A small protein binder for a Vibrio response regulator

A phenylalanine sits on a helix of our target, a response regulator from Vibrio, with leucines and a methionine nearby and charged residues around them. Facing it is a 91-residue minibinder.

The target, possibly just one domain of the protein: NKRTIMVVDDNESLRKFTAMLLEKQGFEVIQTEDGQQAISALDTNDIDLILMDIEMPVMDGVETSRRIRVSNKPYASVPIIAHTGDSSPVTLDKIGSSGMSDFIVKPADKNRLFDKIANWI

The starting binder: MSLEELIEALEEELEEEGYRLQLYAMEDDNEEVLRIAVELIEEYFDEIKENEIASFPVKTSDGTEYEIDVVLKGGVIQAFIFEKEDLEASQ

This is the structural model for those sequences.
Amino acid sequence: NKRTIMVVDDNESLRKFTAMLLEKQGFEVIQTEDGQQAISALDTNDIDLILMDIEMPVMDGVETSRRIRVSNKPYASVPIIAHTGDSSPVTLDKIGSSGMSDFIVKPADKNRLFDKIANWI
Amino acid sequence: MSLEELIEALEEELEEEGYRLQLYAMEDDNEEVLRIAVELIEEYFDEIKENEIASFPVKTSDGTEYEIDVVLKGGVIQAFIFEKEDLEASQ
């Protein structure tokens, strides 16, 4: 049974690279560019885990996580791993208070990324 | 010069200009394409600074085709090495 990971990032090259890395490991990947697209994709797809960029236009990752967690949808508890360039205490507090499950700091090496994913799926 | 030493030298050169390097490559990419990526960043640094994006088709001596995408974002030069076969498979 293939697991589906959604990669949410406005950086096209990083998003594509991350998706290819995950696909080579045997995951199905859905790519979205912002939080609004991410929520739309959740409404129409079975997604097992979200790798979520924090700073995005339109709707950032913190707001996206909050909306997912307070929804009355089956995906409200989906694992969300923050994919962040900023590990400051302020940003980590926002990640935790928005209901994200975990975080990984950019740039993430392959083994760290896969270890994080394995913890949650 | 080892690949590690080339990367370190590029990192030092970029740091002098206020930039950091992030290099994204698959574990099985051959060393030749990484060396080419370093050379391209050095050669096209001014263009990368001005345009903030660049894309280079590359073919290594064993015939493997790559695309090297370079993005400048927030003072970070990000270089992404894509094997062309992988790009075509993901479309």
């Amino acid at each position: 049974n293939k697991r589906t990971i959604m990669v949410v990032d406005d950086n096209e090259s990083l998003r594509k690279f991350t998706a290819m890395l995950l696909e080579k490991q045997g995951f199905e990947v859905i790519q979205t560019e912002d939080g609004q697209q991410a929520i739309s994709a959740l409404d129409t797809n079975d997604i097992d885990l979200i790798l979520m960029d924090i700073e995005m236009p339109v709707m950032d990752g913190v707001e996206t996580s909050r909306r997912i967690r307070v929804s009355n949808k089956p995906y409200a508890s989906v694992p969300i791993i923050a994919h962040t360039g900023d590990s400051s205490p302020v940003t980590l507090d926002k990640i935790g208070s928005s209901g994200m499950s975990d975080f990984i700091v950019k740039p993430a090496d392959k083994n760290r990324l896969f270890d994080k994913i394995a913890n949650w799926i | 010069m080892s690949l590690e030493e080339l990367i370190e030298a590029l990192e030092e050169e970029l740091e002098e200009e206020g930039y950091r390097l992030q290099l994204y490559a698959m574990e099985d990419d051959n060393e030749e394409v990484l060396r080419i990526a370093v050379e391209l960043i050095e050669e096209y640094f001014d263009e990368i600074k001005e345009n903030e994006i660049a894309s280079f088709p590359v073919k290594t001596s064993d015939g493997t085709e790559y695309e090297i995408d370079v993005v400048l974002k927030g003072g970070v030069i990000q270089a992404f090495i894509f094997e062309k076969e992988d790009l075509e498979a993901s479309q």

That phenylalanine is the target's F17. The binder meets it with Y24 and F80, on its first and fourth strands, with F82 alongside and M26 from a loop. Around them, binder E27, K73 and D86 form salt bridges with target K110, D10 and K24, respectively.

Each trial mutates the parent, meaning the best design so far, and mutations always refer to the binder. The structures, and every verdict on whether binding improves, weakens or holds, come from computation rather than measurement.

Trial 1. We begin with A25I, in a loop where the alanine only grazes target F17. The variant scores level with the parent, which we keep. Isoleucine gets no better purchase on F17, so the extra bulk seems to go unused. Contacts with target K110, K16 and M20 drop away elsewhere, at no evident net cost.

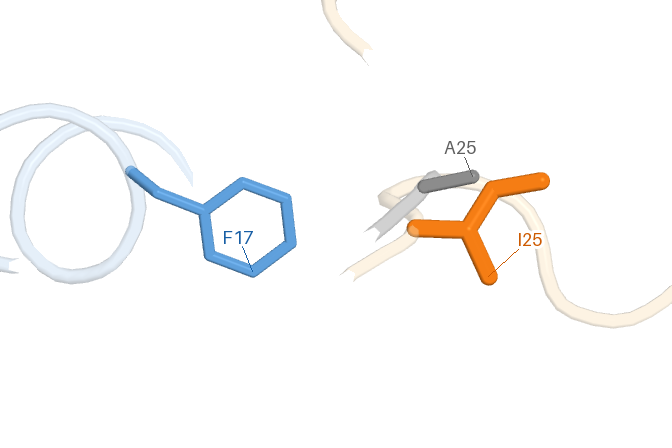
A25I beside target F17, with the old side chain in gray, the new one in orange and target residues in blue. Each close-up shows one of several predicted models, with close polar atoms joined by dashes; the discussion ignores those that don't recur across predictions.

Trial 2. Next comes E27L/F80L/F82N/L87N. E27 pairs with target K110, the two phenylalanines together cover target S13, L14, K16, F17 and M20, and L87 has no steady partner. This scores far below the parent, with no reliable binding pose predicted. Losing two rings and a salt bridge at once is a plausible cause, but we cannot apportion the blame.

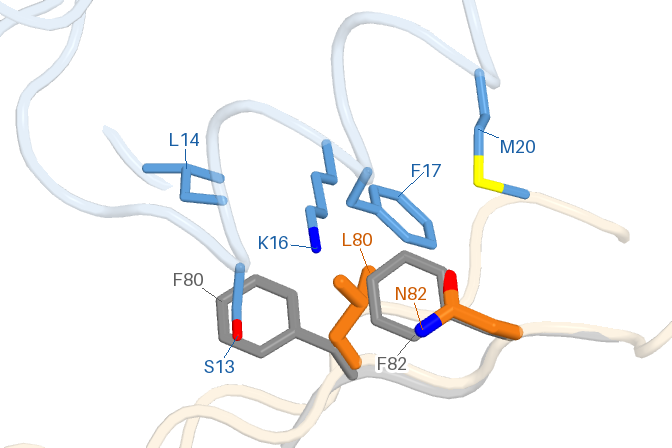
F80L and F82N, laid onto the earlier design's pose, with target S13, L14, K16, F17 and M20.

Trial 3. Y24K replaces the first-strand tyrosine that rests against target L14, F17 and P107. The score falls far below the parent's, and the binder's placement becomes uncertain. These three partners are nonpolar, so a broad ring probably suits them much better than a flexible chain whose charged tip needs water.

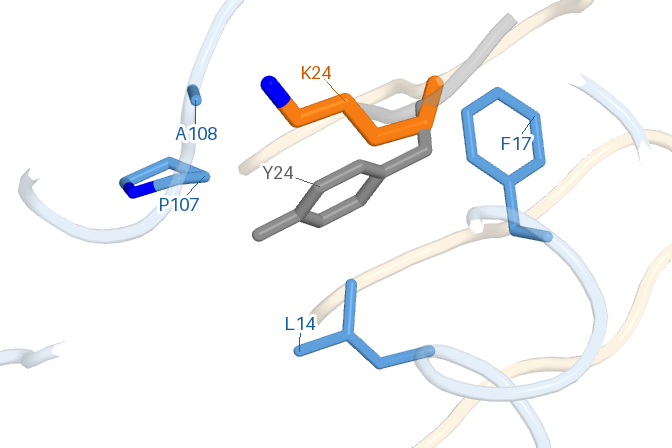
Y24K with target L14, F17, P107 and A108.

Trial 4. Now F82L, where the ring spans target K16, F17 and M20. It scores below the parent. Leucine keeps F17 and M20 but loses K16, while binder L87 picks up M20. Both side chains are hydrophobic, which suggests that the ring's size and flat face matter here.

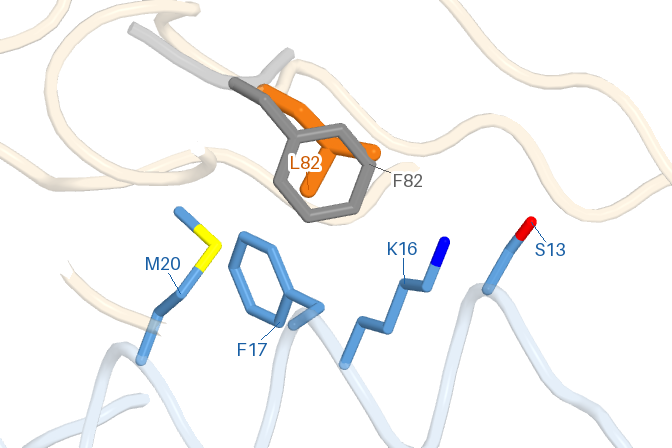
F82L with target S13, K16, F17 and M20.

Trial 5. D28P changes a loop aspartate that just brushes target K24. This one scores above the parent and takes its place. The proline lies against target D109 and K110, and the backbone of binder M26 gains a hydrogen bond to K110, although F82 lets go of target K16 and D86 of target M20. Proline restricts the backbone, so it may hold the loop in a shape that fits this edge.

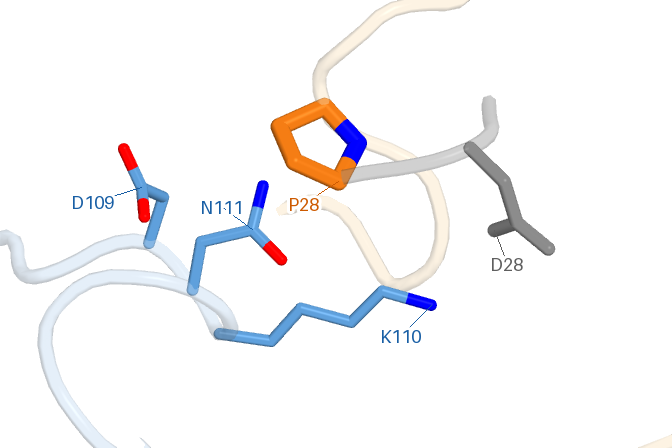
D28P with target D109, K110 and N111, the old binder laid onto the new pose.

Trial 6. Q22E/K73H alters two strands. Q22 touches target P107, while K73 by now makes only glancing contact with target D10 and N11. The pair scores above the parent, and both are carried forward. Glutamate keeps P107, and histidine settles against N11. The compact ring may fit better than lysine, and the new negative charge may suit nearby target K106, but neither mutation is tested alone.

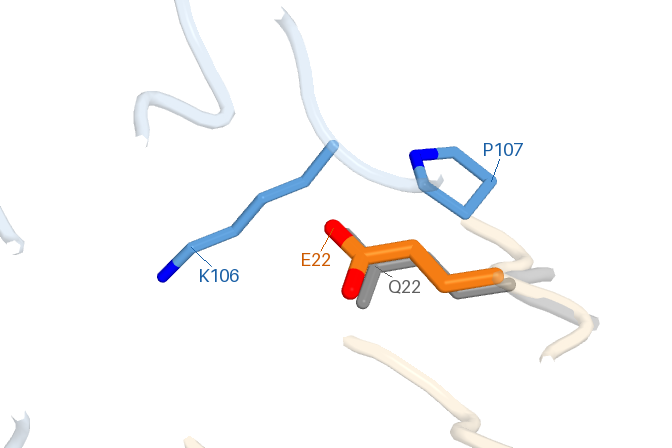
Q22E with target K106 and P107.

Trial 7. In M26Y/S90I, we change a methionine lying across target F17, M20 and L21, and a serine on the third helix that skims M20. The result is about even, so the parent stays. Tyrosine gives up F17 but reaches target K24 and K110, isoleucine leans on M20, and binder P28 loses K110. Gains and losses may simply cancel.

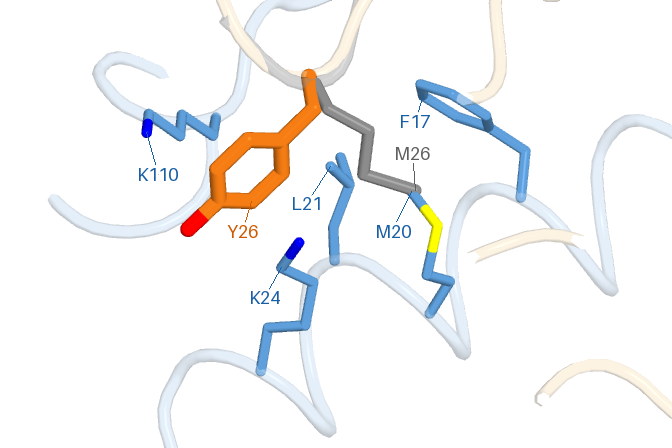
M26Y with target F17, M20, L21, K24 and K110.

Trial 8. Y24V/E27I changes the tyrosine over target L14, F17 and P107, along with the glutamate paired with target K110. It scores far below the parent and yields no trustworthy complex. Valine is nonpolar but probably too short to stand in for the ring, though the loss of the glutamate's charge could also contribute.

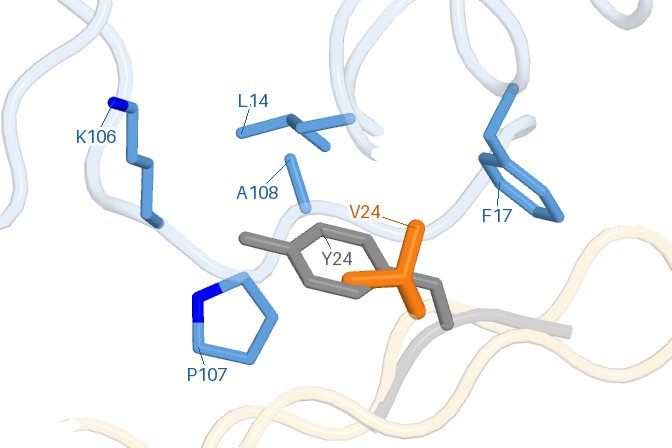
Y24V, laid onto the earlier design's pose, with target L14, F17, K106, P107 and A108.

Trial 9. F80S puts serine where the ring meets target S13, L14 and F17. The variant comes in below the parent. Serine retains only F17, and binder E27 and P28 lose their hold around target K110. New contacts with target K106, D10 and K16 do not make up the difference. A small polar group likely leaves too much of the hydrophobic patch uncovered.

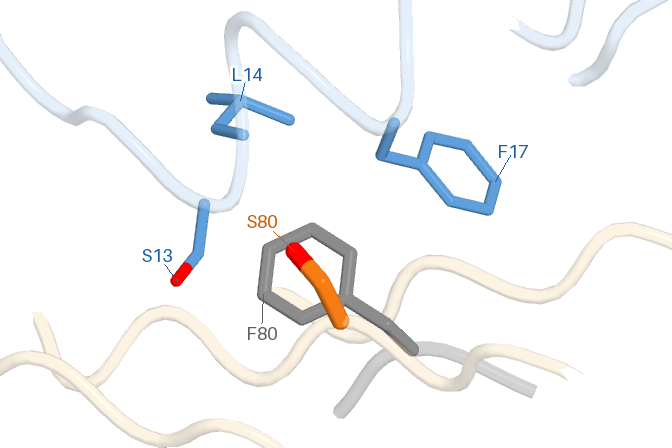
F80S with target S13, L14 and F17.

Trial 10. F80Q/S90A changes that same ring, plus the serine at the fringe of target M20. The score lands far below the parent's, without a dependable pose. Since S90 touches so little, suspicion falls on the glutamine, whose polar amide would be a poor neighbor for target L14 and F17.

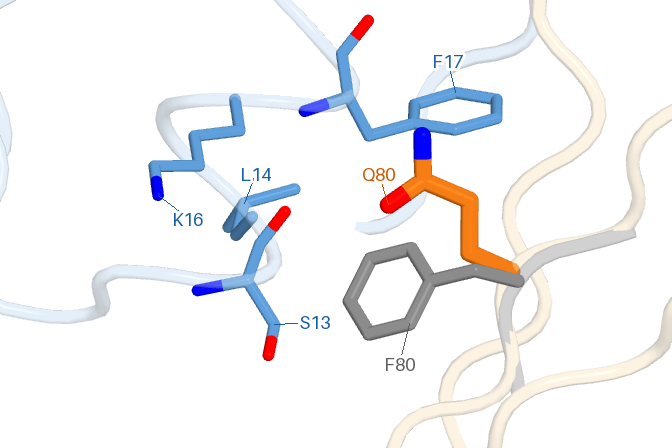
F80Q, laid onto the earlier design's pose, with target S13, L14, K16 and F17.

Trial 11. With F80Y/D86S, the ring on target S13, L14 and F17 gains a hydroxyl, and the aspartate bridging to target K24 becomes serine. This scores far below the parent, and the prediction settles on no clear arrangement. The hydroxyl may be hard to bury, or the salt bridge may be missed; the trial cannot separate the two.

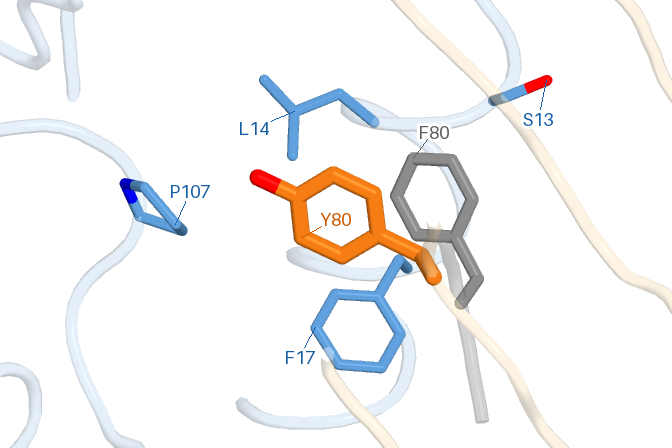
F80Y with target S13, L14, F17 and P107.

Trial 12. Consider R20Y/M26L/E27A/D86E. Binder R20 lightly touches target G85, and M26 covers target F17, M20 and L21. E27 and D86 pair with target K110 and K24, respectively. The combination scores far below the parent, leaving no credible pose to inspect. One salt bridge is removed and the other's geometry altered, which may matter, but no single cause stands out.

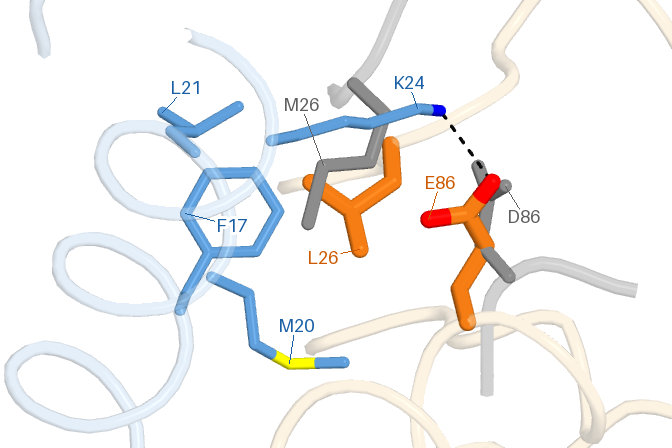
M26L and D86E with target F17, M20, L21 and K24.

Trial 13. E22I/A25L/M26L/F80A involves E22 on target P107, A25 at the edge of F17, and the two residues M26 and F80, which between them cover target S13, L14, F17, M20 and L21. Far below the parent is where it scores, and the binder sits differently. Isoleucine keeps P107, both leucines merely graze target K110, and alanine retains only F17. Thinner hydrophobic cover on both sides of F17 may let the binder slip.

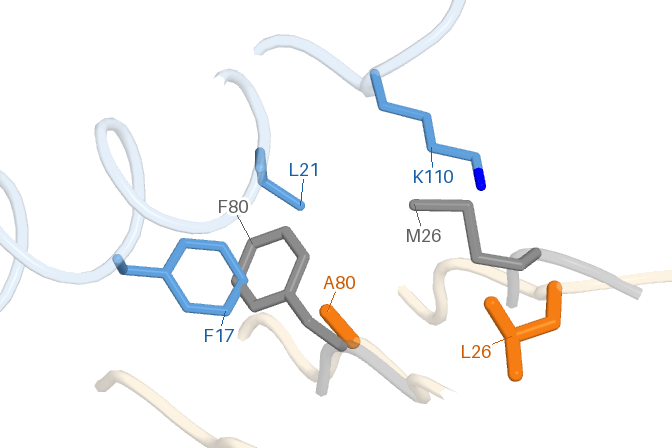
M26L and F80A with target F17, L21 and K110, the old binder laid onto the new pose.

Trial 14. Y24N/A25L takes the tyrosine against target L14, F17 and P107 together with its neighbor, which hardly reaches F17. The design scores far below the parent, and its pose is unresolved. Position 25 has already tolerated isoleucine, so the short, polar asparagine is the likelier cause. Charged, small nonpolar and polar replacements for Y24 have now all accompanied large drops.

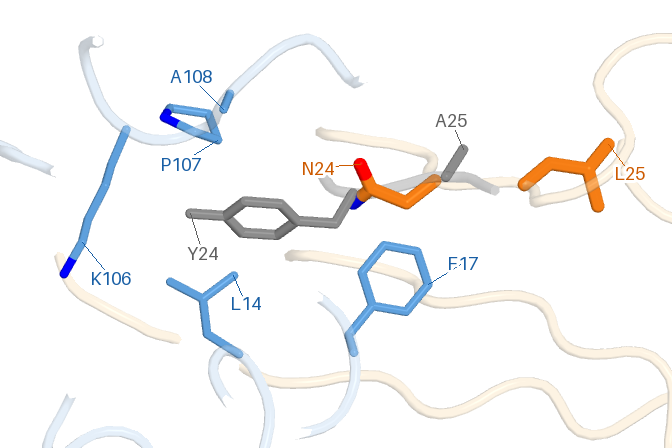
Y24N and A25L with target L14, F17, K106, P107 and A108.

Trial 15. A25V, on its own, enlarges the alanine at the margin of target F17. It scores on a par with the parent and is not adopted. Valine makes the same faint contact, so this position appears to have room to spare and little to offer.

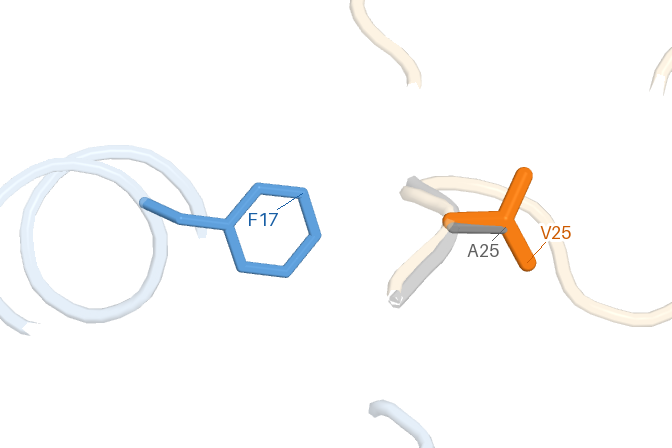
A25V beside target F17.

Trial 16. In Q78D/L87A, the fourth-strand glutamine hydrogen-bonds to target N11, and the leucine is only just in touch with target M20. We get a score far below the parent's and no convincing pose. Aspartate is shorter, cannot donate a hydrogen bond, and would bring negative charge near target D10. That could explain the drop, although losing the leucine might also unsettle the binder's own helix.

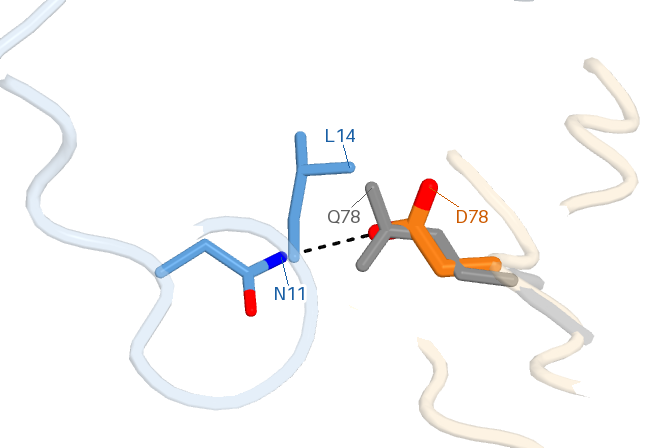
Q78D with target N11 and L14.

Trial 17. E27F swaps the glutamate paired with target K110 for an aromatic ring. It scores below the parent. The salt bridge is gone, and phenylalanine makes only slight contact with K110. This spot seems to prefer a complementary charge to hydrophobic bulk, though the bridge also vanished in trial 1 without a penalty.

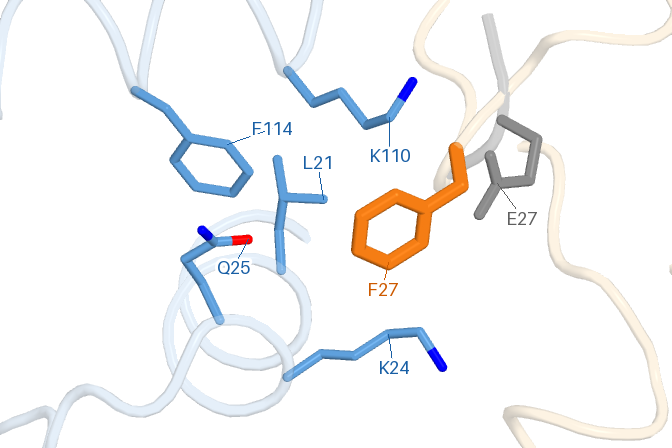
E27F with target L21, K24, Q25, K110 and F114.

Trial 18. A25V/M26E/F80I/S90M changes two residues with marginal contacts, A25 near target F17 and S90 near target M20. It also changes M26, on target F17, M20 and L21, and F80, on target S13, L14 and F17. The set scores above the parent and is kept. Glutamate leaves F17 but lies along M20 and L21 and forms a salt bridge with target K24. Isoleucine preserves all three of the ring's partners, methionine reaches target K16 and M20, and valine still only grazes F17.

Elsewhere, binder D69 and H73 gain hydrogen bonds to target S13 and D10, and E22 reaches target K106, while P28, H73 and F82 lose target K110, N11 and M20, respectively. The new charge pair and the methionine's reach are plausible reasons for the gain, but only A25V has been tested alone, and it changed little.

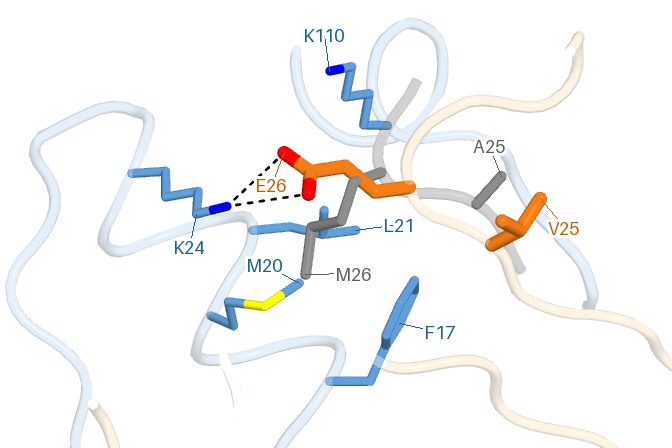
M26E and A25V with target F17, M20, L21, K24 and K110.

That gives us the best design overall, Q22E/A25V/M26E/D28P/K73H/F80I/S90M. It scores far above the start, and its interface is predicted with confidence.

The final binder: MSLEELIEALEEELEEEGYRLELYVEEPDNEEVLRIAVELIEEYFDEIKENEIASFPVKTSDGTEYEIDVVLHGGVIQAIIFEKEDLEAMQ

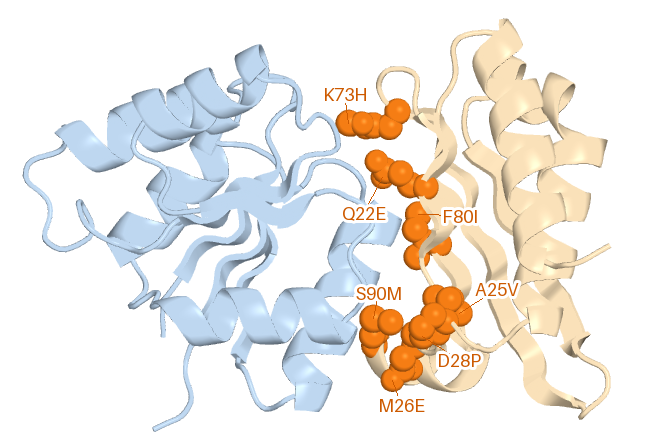
The whole final complex, with the target in pale blue, the binder in pale orange and the side chains that differ from the start as orange spheres.

So what does this target want? The predictions favor hydrophobic cover around its F17, supplied by binder positions 24, 80 and 82. They favor keeping tyrosine at 24 and phenylalanine at 82. Position 80 seems to need a sizable nonpolar side chain: phenylalanine and isoleucine both appear in parents, although a variant carrying leucine among other mutations fared badly.

Around that center, the predictions favor matched polar partners. Acidic residues at binder 26 and 86 meet target K24, and one at 27 meets target K110. Binder Q78, H73 and D69 hydrogen-bond to target N11, D10 and S13, respectively, and binder R20 to the backbone of target G85. Proline at 28 helps by itself, perhaps by shaping the loop, since it has no steady contact in the final complex. Glutamate at 22, on target K106 and P107, and methionine at 90, on target K16 and M20, are supported only as parts of combinations.

Extra bulk at 25 brings no predicted benefit. What the predictions suggest avoiding is a small or polar side chain at 80, any of the tested replacements for the rings at 24 and 82, and trading the charge at 27 for hydrophobic bulk.